Designing a minibinder against a Staphylococcus chromogenes helix-turn-helix protein

A phenylalanine stands out on a helix near the C-terminal end of this target, a helix-turn-helix domain-containing protein from Staphylococcus chromogenes. With a second phenylalanine and nearby leucines, it forms a hydrophobic patch in a site that also includes a glycine-rich loop.

Target sequence: MKLIPNKKEIRKAMIDLDLSYQGLADEVGLSRAYLSRILNDQVPESVAYNVTQALGGGITKYFKAEYTSEEVELFKEFLKSGQKKLKAN

Starting 70-residue minibinder: MVEYFARLVERLIRAGRFEELAREFQVYFLLFRSEVRKGLASPREIRRMGEVLDRARQAGLEAEEARAAQ

Folding the sequences together gives this model.
Amino acid sequence: MKLIPNKKEIRKAMIDLDLSYQGLADEVGLSRAYLSRILNDQVPESVAYNVTQALGGGITKYFKAEYTSEEVELFKEFLKSGQKKLKAN
Amino acid sequence: MVEYFARLVERLIRAGRFEELAREFQVYFLLFRSEVRKGLASPREIRRMGEVLDRARQAGLEAEEARAAQ
Repeated sequence: MKLIPNKKEIRKAMIDLDLSYQGLADEVGLSRAYLSRILNDQVPESVAYNVTQALGGGITKYFKAEYTSEEVELFKEFLKSGQKKLKAN
Repeated sequence: MVEYFARLVERLIRAGRFEELAREFQVYFLLFRSEVRKGLASPREIRRMGEVLDRARQAGLEAEEARAAQ
């Protein structure tokens, strides 16, 4: 799964929270320089989750999710089963 | 992650934001599956997340059926 930052939504939420890039970096446990760099490309899953938790709301507000065909099939399989909670492959 | 997602699911259902719920459901399913594969999730977390995912899935299906009936 690729998580591509929506910089406009992230910046908007930061402004609403009066949160600087340094403040966000501190919250997610990264250097400001590293955070600034990865927000211009795709981000690791843990970073996307931590940023979202710092800003509030859902991950898809701040990141566009792009799925592989394998991931799409896993999701379809889960929906069909209805009984299984999470599967290891 | 599990309790954050549980609270998010509840808020989205109450707000009637079922399209957003469906998008968040897909992302959190894959995120938590990744944690399970890495051995970072306890049996209790796996069970709890399964319950939250089932709730989200069921709420989305009910919303789809209601929309299709209109």

All structures and binding effects here were computed, and none was measured. Replacements are always in the binder, and the partners they touch belong to the target. Each trial was compared with the baseline, the best design up to that point.

Trial 1 combined Y4R and E51Y. Tyr4, in the binder's first helix, lay against Gln53 and hydrogen-bonded to the Gly57 backbone, while Glu51 had no lasting contact. The pair was predicted to be neutral and was not kept. Arg4 lost the hydrogen bond but added contact with Tyr49, possibly an even trade.

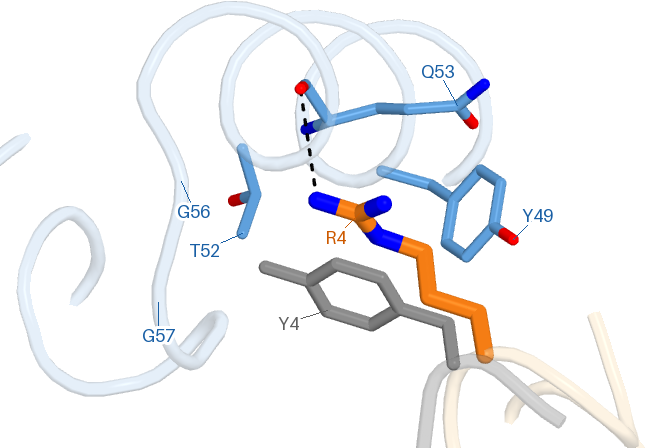
Y4R near target Tyr49, Gln53 and Gly57, with the old side chain gray, the new one orange and target residues blue. Throughout, dashed lines are the polar contacts of just the one model drawn; some don't hold up in repeat predictions, and the text doesn't count them.

Trial 2 made D54Q and G60L in the third helix, where Asp54 grazed Lys85 and Gly60 had no regular partner. The modelled interaction got stronger, and this became the baseline. Neither new residue held a target contact, so the interface does not explain the gain, although replacing glycine may have steadied the helix.

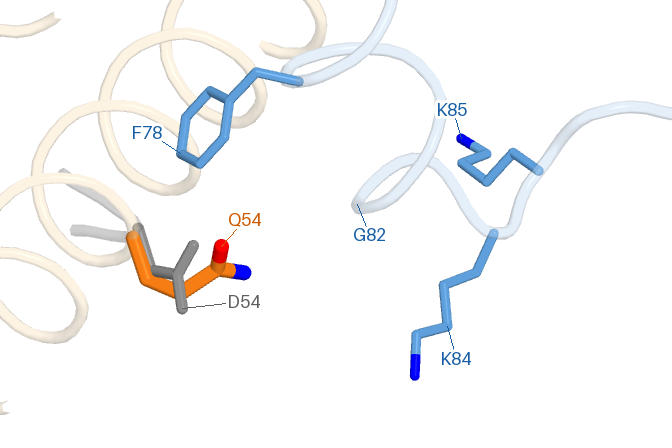
D54Q near target Phe78, Gly82 and Lys85.

Trial 3 tried E20R, Y28F and E65I. Of the original residues, only Tyr28 in the second helix engaged the target, at Tyr49 and Ile59. The set was predicted to impair binding severely and was dropped. The variant could not be placed reliably on the target, leaving no contacts to interpret.

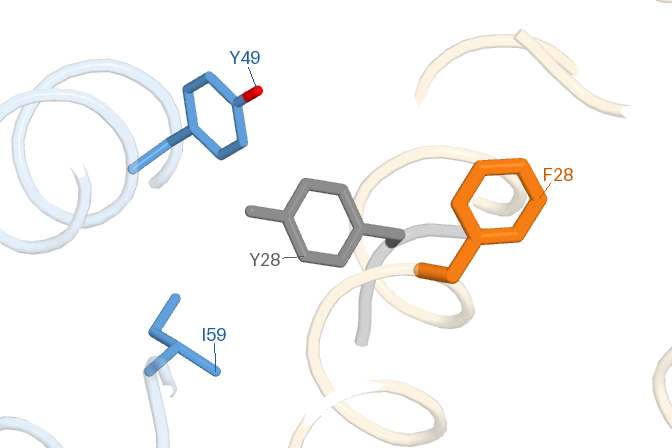
Y28F beside target Tyr49 and Ile59.

Trial 4 brought in A22Y, L30H and L53F. Ala22 had no stable contact, Leu30 rested on Met1, Tyr67 and Glu71, and Leu53 touched Phe78. These replacements were predicted to improve binding, and all were carried forward. Tyr22 reached Phe75 and Leu79, His30 kept the leucine's partners while hydrogen-bonding to the Glu71 backbone, and Phe53 stayed on Phe78. The backbone of binder Val27 also gained a hydrogen bond to Tyr67. Wider hydrophobic coverage and the new bonds could both have contributed, but no replacement was tested alone.

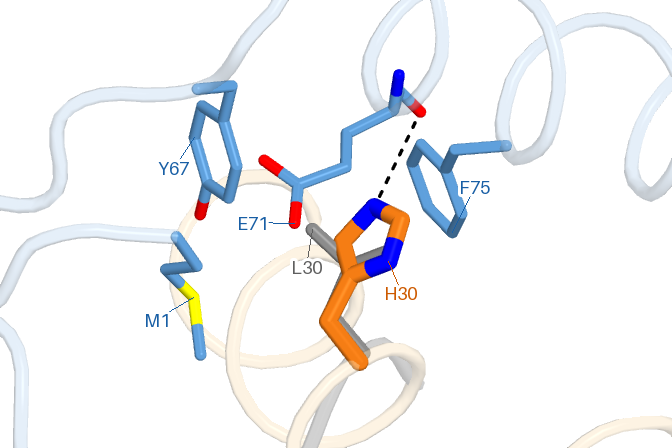
L30H among target Met1, Tyr67, Glu71 and Phe75.

Trial 5 introduced E24Y, F25I and H30I in the second helix. Glu24 sat against Gly58, Ile59 and Thr60, hydrogen-bonding to the Ile59 and Thr60 backbone and the Thr60 side chain. Phe25 covered Phe75, Phe78 and Leu79, and His30 bonded to the Glu71 backbone. The modelled interaction became much weaker, so the baseline stood. Those backbone bonds disappeared, and Ile25 reached only Phe75. A carboxylate suits the exposed backbone NH groups at the start of a helix, where target Ile59 and Thr60 lie, and tyrosine probably could not fill that role.

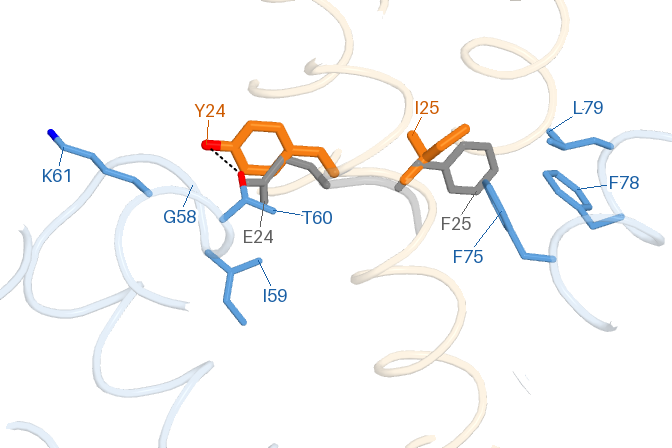
E24Y and F25I with target Gly58 to Lys61, Phe75, Phe78 and Leu79.

Trial 6 tested Y22W, S34H and F53R. Tyr22 touched Phe75 and Leu79, Ser34 hydrogen-bonded to Glu45, and Phe53 leaned on Phe78. This combination was expected to hurt and was set aside. Trp22 lost Leu79 and binder Arg33 lost Leu74, though His34 and Arg53 retained their partners. Thinner hydrophobic contact, or a charge beside target Phe78, may have been the cost.

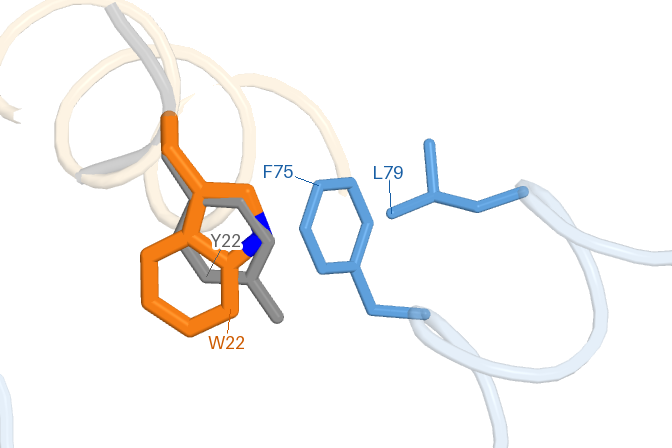
Y22W beside target Phe75 and Leu79.

Trial 7 paired F25I with Q26V. Phe25 spanned Phe75, Phe78 and Leu79, while Gln26 met Tyr67 and Phe75. The pair was predicted to be deleterious and was discarded. Val26 preserved its contacts, but Ile25 again reached only Phe75, suggesting that isoleucine was too short to span the patch. Both new residues are also beta-branched, which can destabilize a helix.

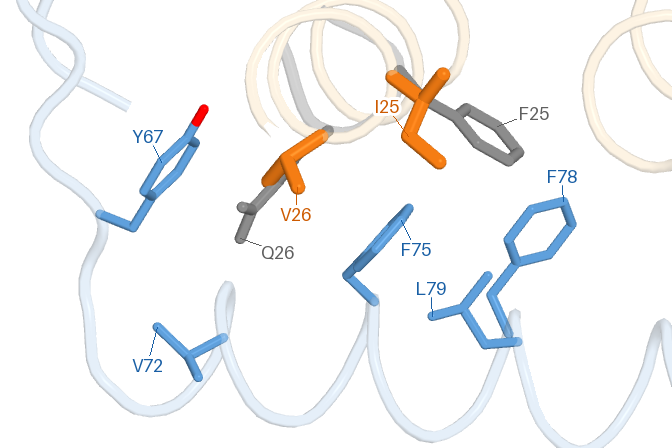
Q26V and F25I with target Tyr67, Phe75, Phe78 and Leu79.

Trial 8 made R23T and E24W. Arg23 only brushed Thr60 and Tyr67, whereas Glu24 held its hydrogen bonds at Ile59 and Thr60. Predicted binding was greatly impaired, and neither replacement was kept. Thr23 touched Thr60 and Trp24 still bonded to it, but the backbone bonds were gone. Binder Tyr4 also lost Gln53 and binder Leu8 lost Gly58, as though the bulky indole had displaced the first helix.

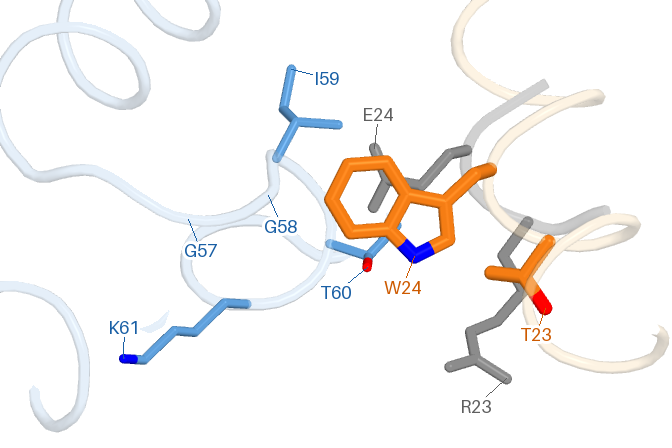
E24W and R23T beside target Gly57 to Lys61.

Trial 9 combined E24I, F29I and S34R. Glu24 bonded to Ile59 and Thr60, Phe29 nestled among Leu74, Phe75 and Phe78, and Ser34 bonded to Glu45. The set was expected to hurt badly and was rejected. No dependable bound arrangement emerged. Isoleucine cannot make glutamate's side-chain hydrogen bonds, which is one plausible cause.

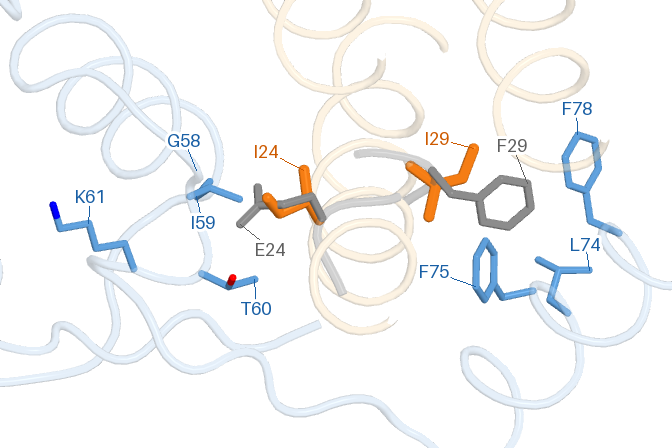
E24I and F29I laid onto the earlier design's pose, near target Ile59, Thr60, Leu74, Phe75 and Phe78.

Trial 10 tried E24R, V27T and R57W. Glu24 engaged Gly58 through Thr60, Val27 touched Met1 and Ile59 and bonded to Tyr67, and Arg57 lay along Phe78 and Leu79. These were predicted to be strongly deleterious, and the baseline remained. The binder's placement was again uncertain, so blaming the charge reversal at position 24 is only an inference.

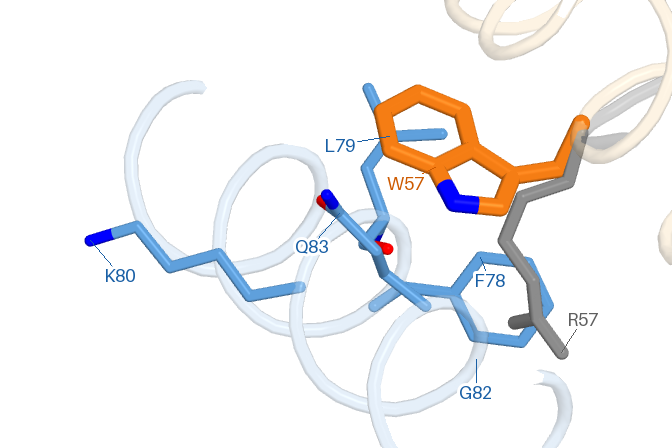
R57W laid onto the earlier design's pose, near target Phe78, Leu79 and Gly82.

Trial 11 introduced L31P, R33K and Q58N. Leu31 contacted Met1 and Glu45, Arg33 lay on Leu74, and Gln58 skimmed Leu86. The modelled interaction weakened sharply, and the variant was dropped. Pro31 kept its partners, but Lys33 lost Leu74, binder His30 lost Met1, and binder Ser34 lost its bond to Glu45. Proline may have distorted this stretch of the second helix.

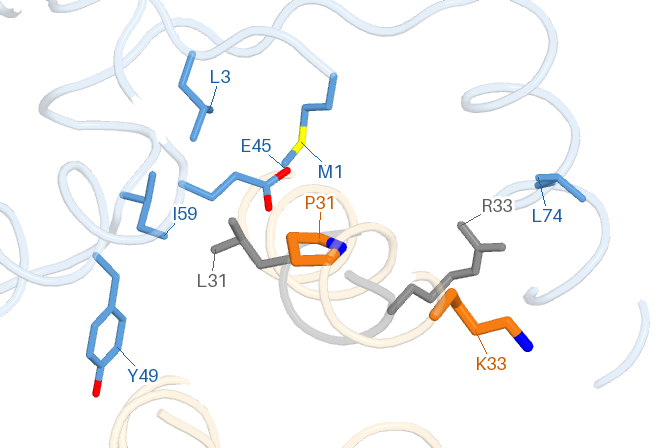
L31P and R33K with target Met1, Glu45 and Leu74.

Trial 12 tested Y22W, F29P and R57Q. Tyr22 touched Phe75 and Leu79, Phe29 met Leu74, Phe75 and Phe78, and Arg57 covered Phe78 and Leu79. Predicted binding hardly changed, so the baseline stayed. Trp22 held both partners this time, and Pro29 lost only Leu74, though binder residues 26 to 28 shed some contacts. Gln57 bonded to the Leu79 backbone and touched Gly82 and Leu86, perhaps offsetting a cost from proline.

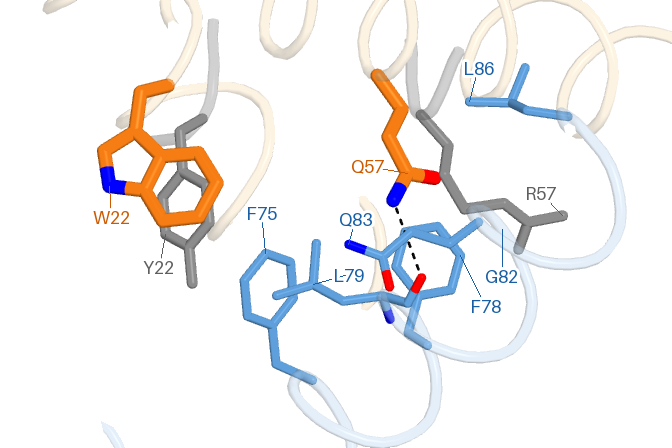
R57Q and Y22W with target Phe75, Leu79, Gly82 and Leu86.

Trial 13 removed hydroxyl groups through Y4F, Y22F and Y28F. Tyr4 engaged Gln53 and Gly57, Tyr22 touched Phe75 and Leu79, and Tyr28 touched Tyr49 and Ile59. The set was predicted to be neutral and was not adopted. Phe4 traded the Gly57 bond for contact with Tyr49 and Thr52, while the other rings kept their partners. The hydroxyls seemed dispensable, making Y28F alone an unlikely explanation for trial 3.

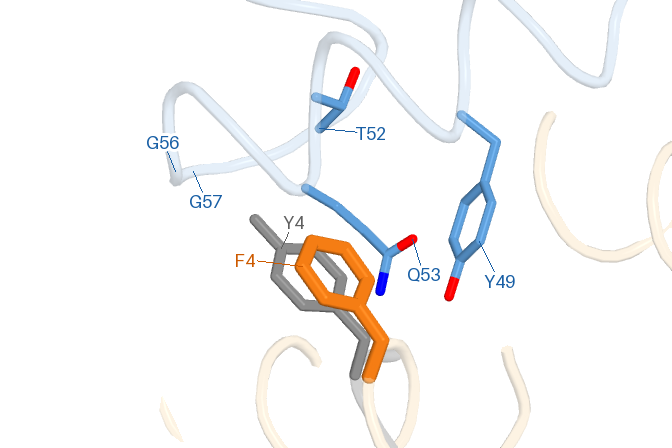
Y4F near target Tyr49, Thr52, Gln53 and Gly57.

Trial 14 paired R23Y with F53Y. Arg23 made glancing contact with Thr60 and Tyr67, and Phe53 rested on Phe78. The modelled interaction stayed about the same, and the baseline was retained. Contacts were unchanged too, suggesting that position 23 was peripheral and position 53 had room for a hydroxyl.

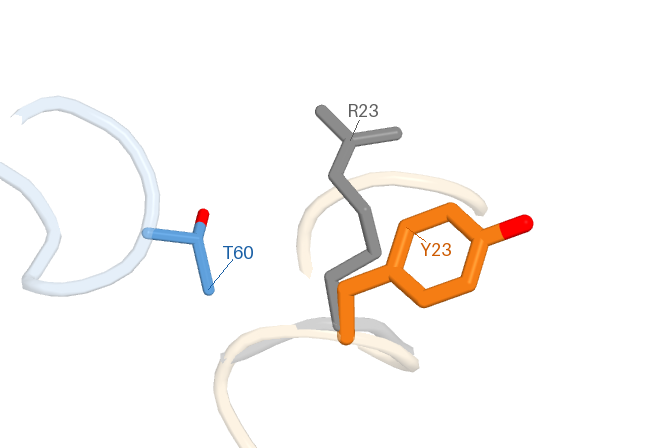
R23Y beside target Thr60.

Trial 15 made S34A and Q58D. Ser34 hydrogen-bonded to Glu45, and Gln58 just reached Leu86. The pair was expected neither to help nor to hurt and was left out. Ala34 lost the bond and Asp58 had no persistent contact, so these interactions probably contributed little.

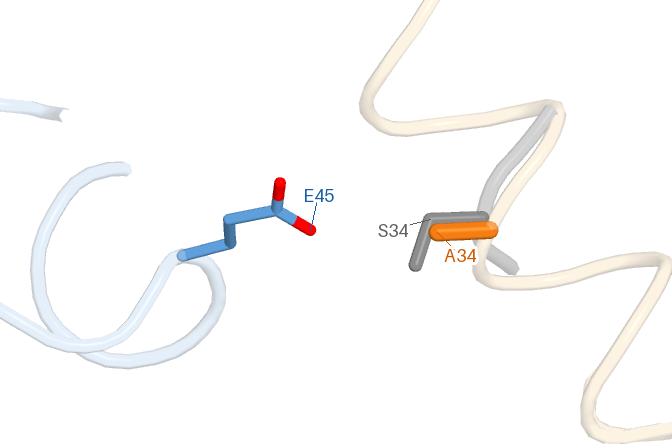
S34A beside target Glu45.

Trial 16 combined M1L and F29H. The binder's Met1 lay against Tyr49 and bonded to it through its own backbone, while Phe29 touched Leu74, Phe75 and Phe78. The pair was predicted to impair binding greatly and was not kept. Leu1 preserved its contacts, whereas His29 lost Leu74. Pro29 had lost that contact too in a neutral trial, so histidine's polarity within the hydrophobic patch is a likelier explanation than the missing contact.

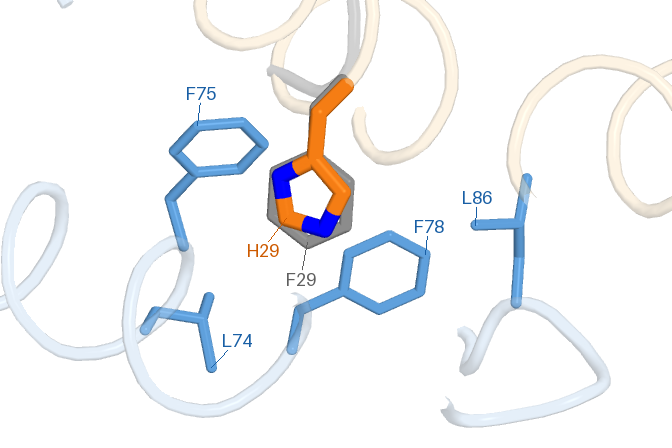
F29H among target Leu74, Phe75, Phe78 and Leu86.

The best design overall came from trial 4 and carried A22Y, L30H, L53F, D54Q and G60L. It was predicted to bind far better than the starting design, with a confidently modelled interface.

Final sequence: MVEYFARLVERLIRAGRFEELYREFQVYFHLFRSEVRKGLASPREIRRMGEVFQRARQALLEAEEARAAQ

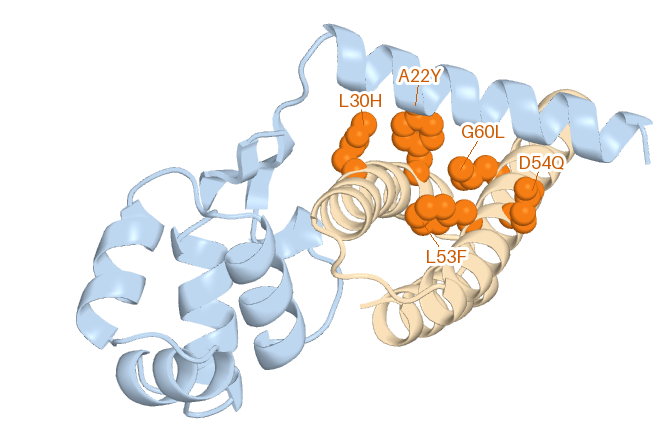
The final complex, with the target pale blue, the binder pale orange and side chains that differ from the start as orange spheres.

For this target, the predictions favored a binder whose second helix carried most of the interface. They favored glutamate at binder position 24, hydrogen-bonded to the backbone of target Ile59 and Thr60. Every variant replacing it fared far worse, although each had other replacements too. Over target Phe75, Phe78 and Leu79, they favored broad hydrophobic coverage from the binder: phenylalanine at 25, a nonpolar residue at 29, and aromatic rings at 22 and 53. Those rings arrived together with binder His30 and its bond to target Glu71, so the credit remains shared. Binder Val27, a ring at 28 and Leu31 completed the surface against target Met1, Tyr49 and Ile59, while binder positions 4, 23, 34 and 58 tolerated some variation.

The predictions argued against losing the carboxylate at binder position 24 or shortening the side chain at 25. More tentatively, they also disfavored histidine at 29, proline at 31 and arginine at 53.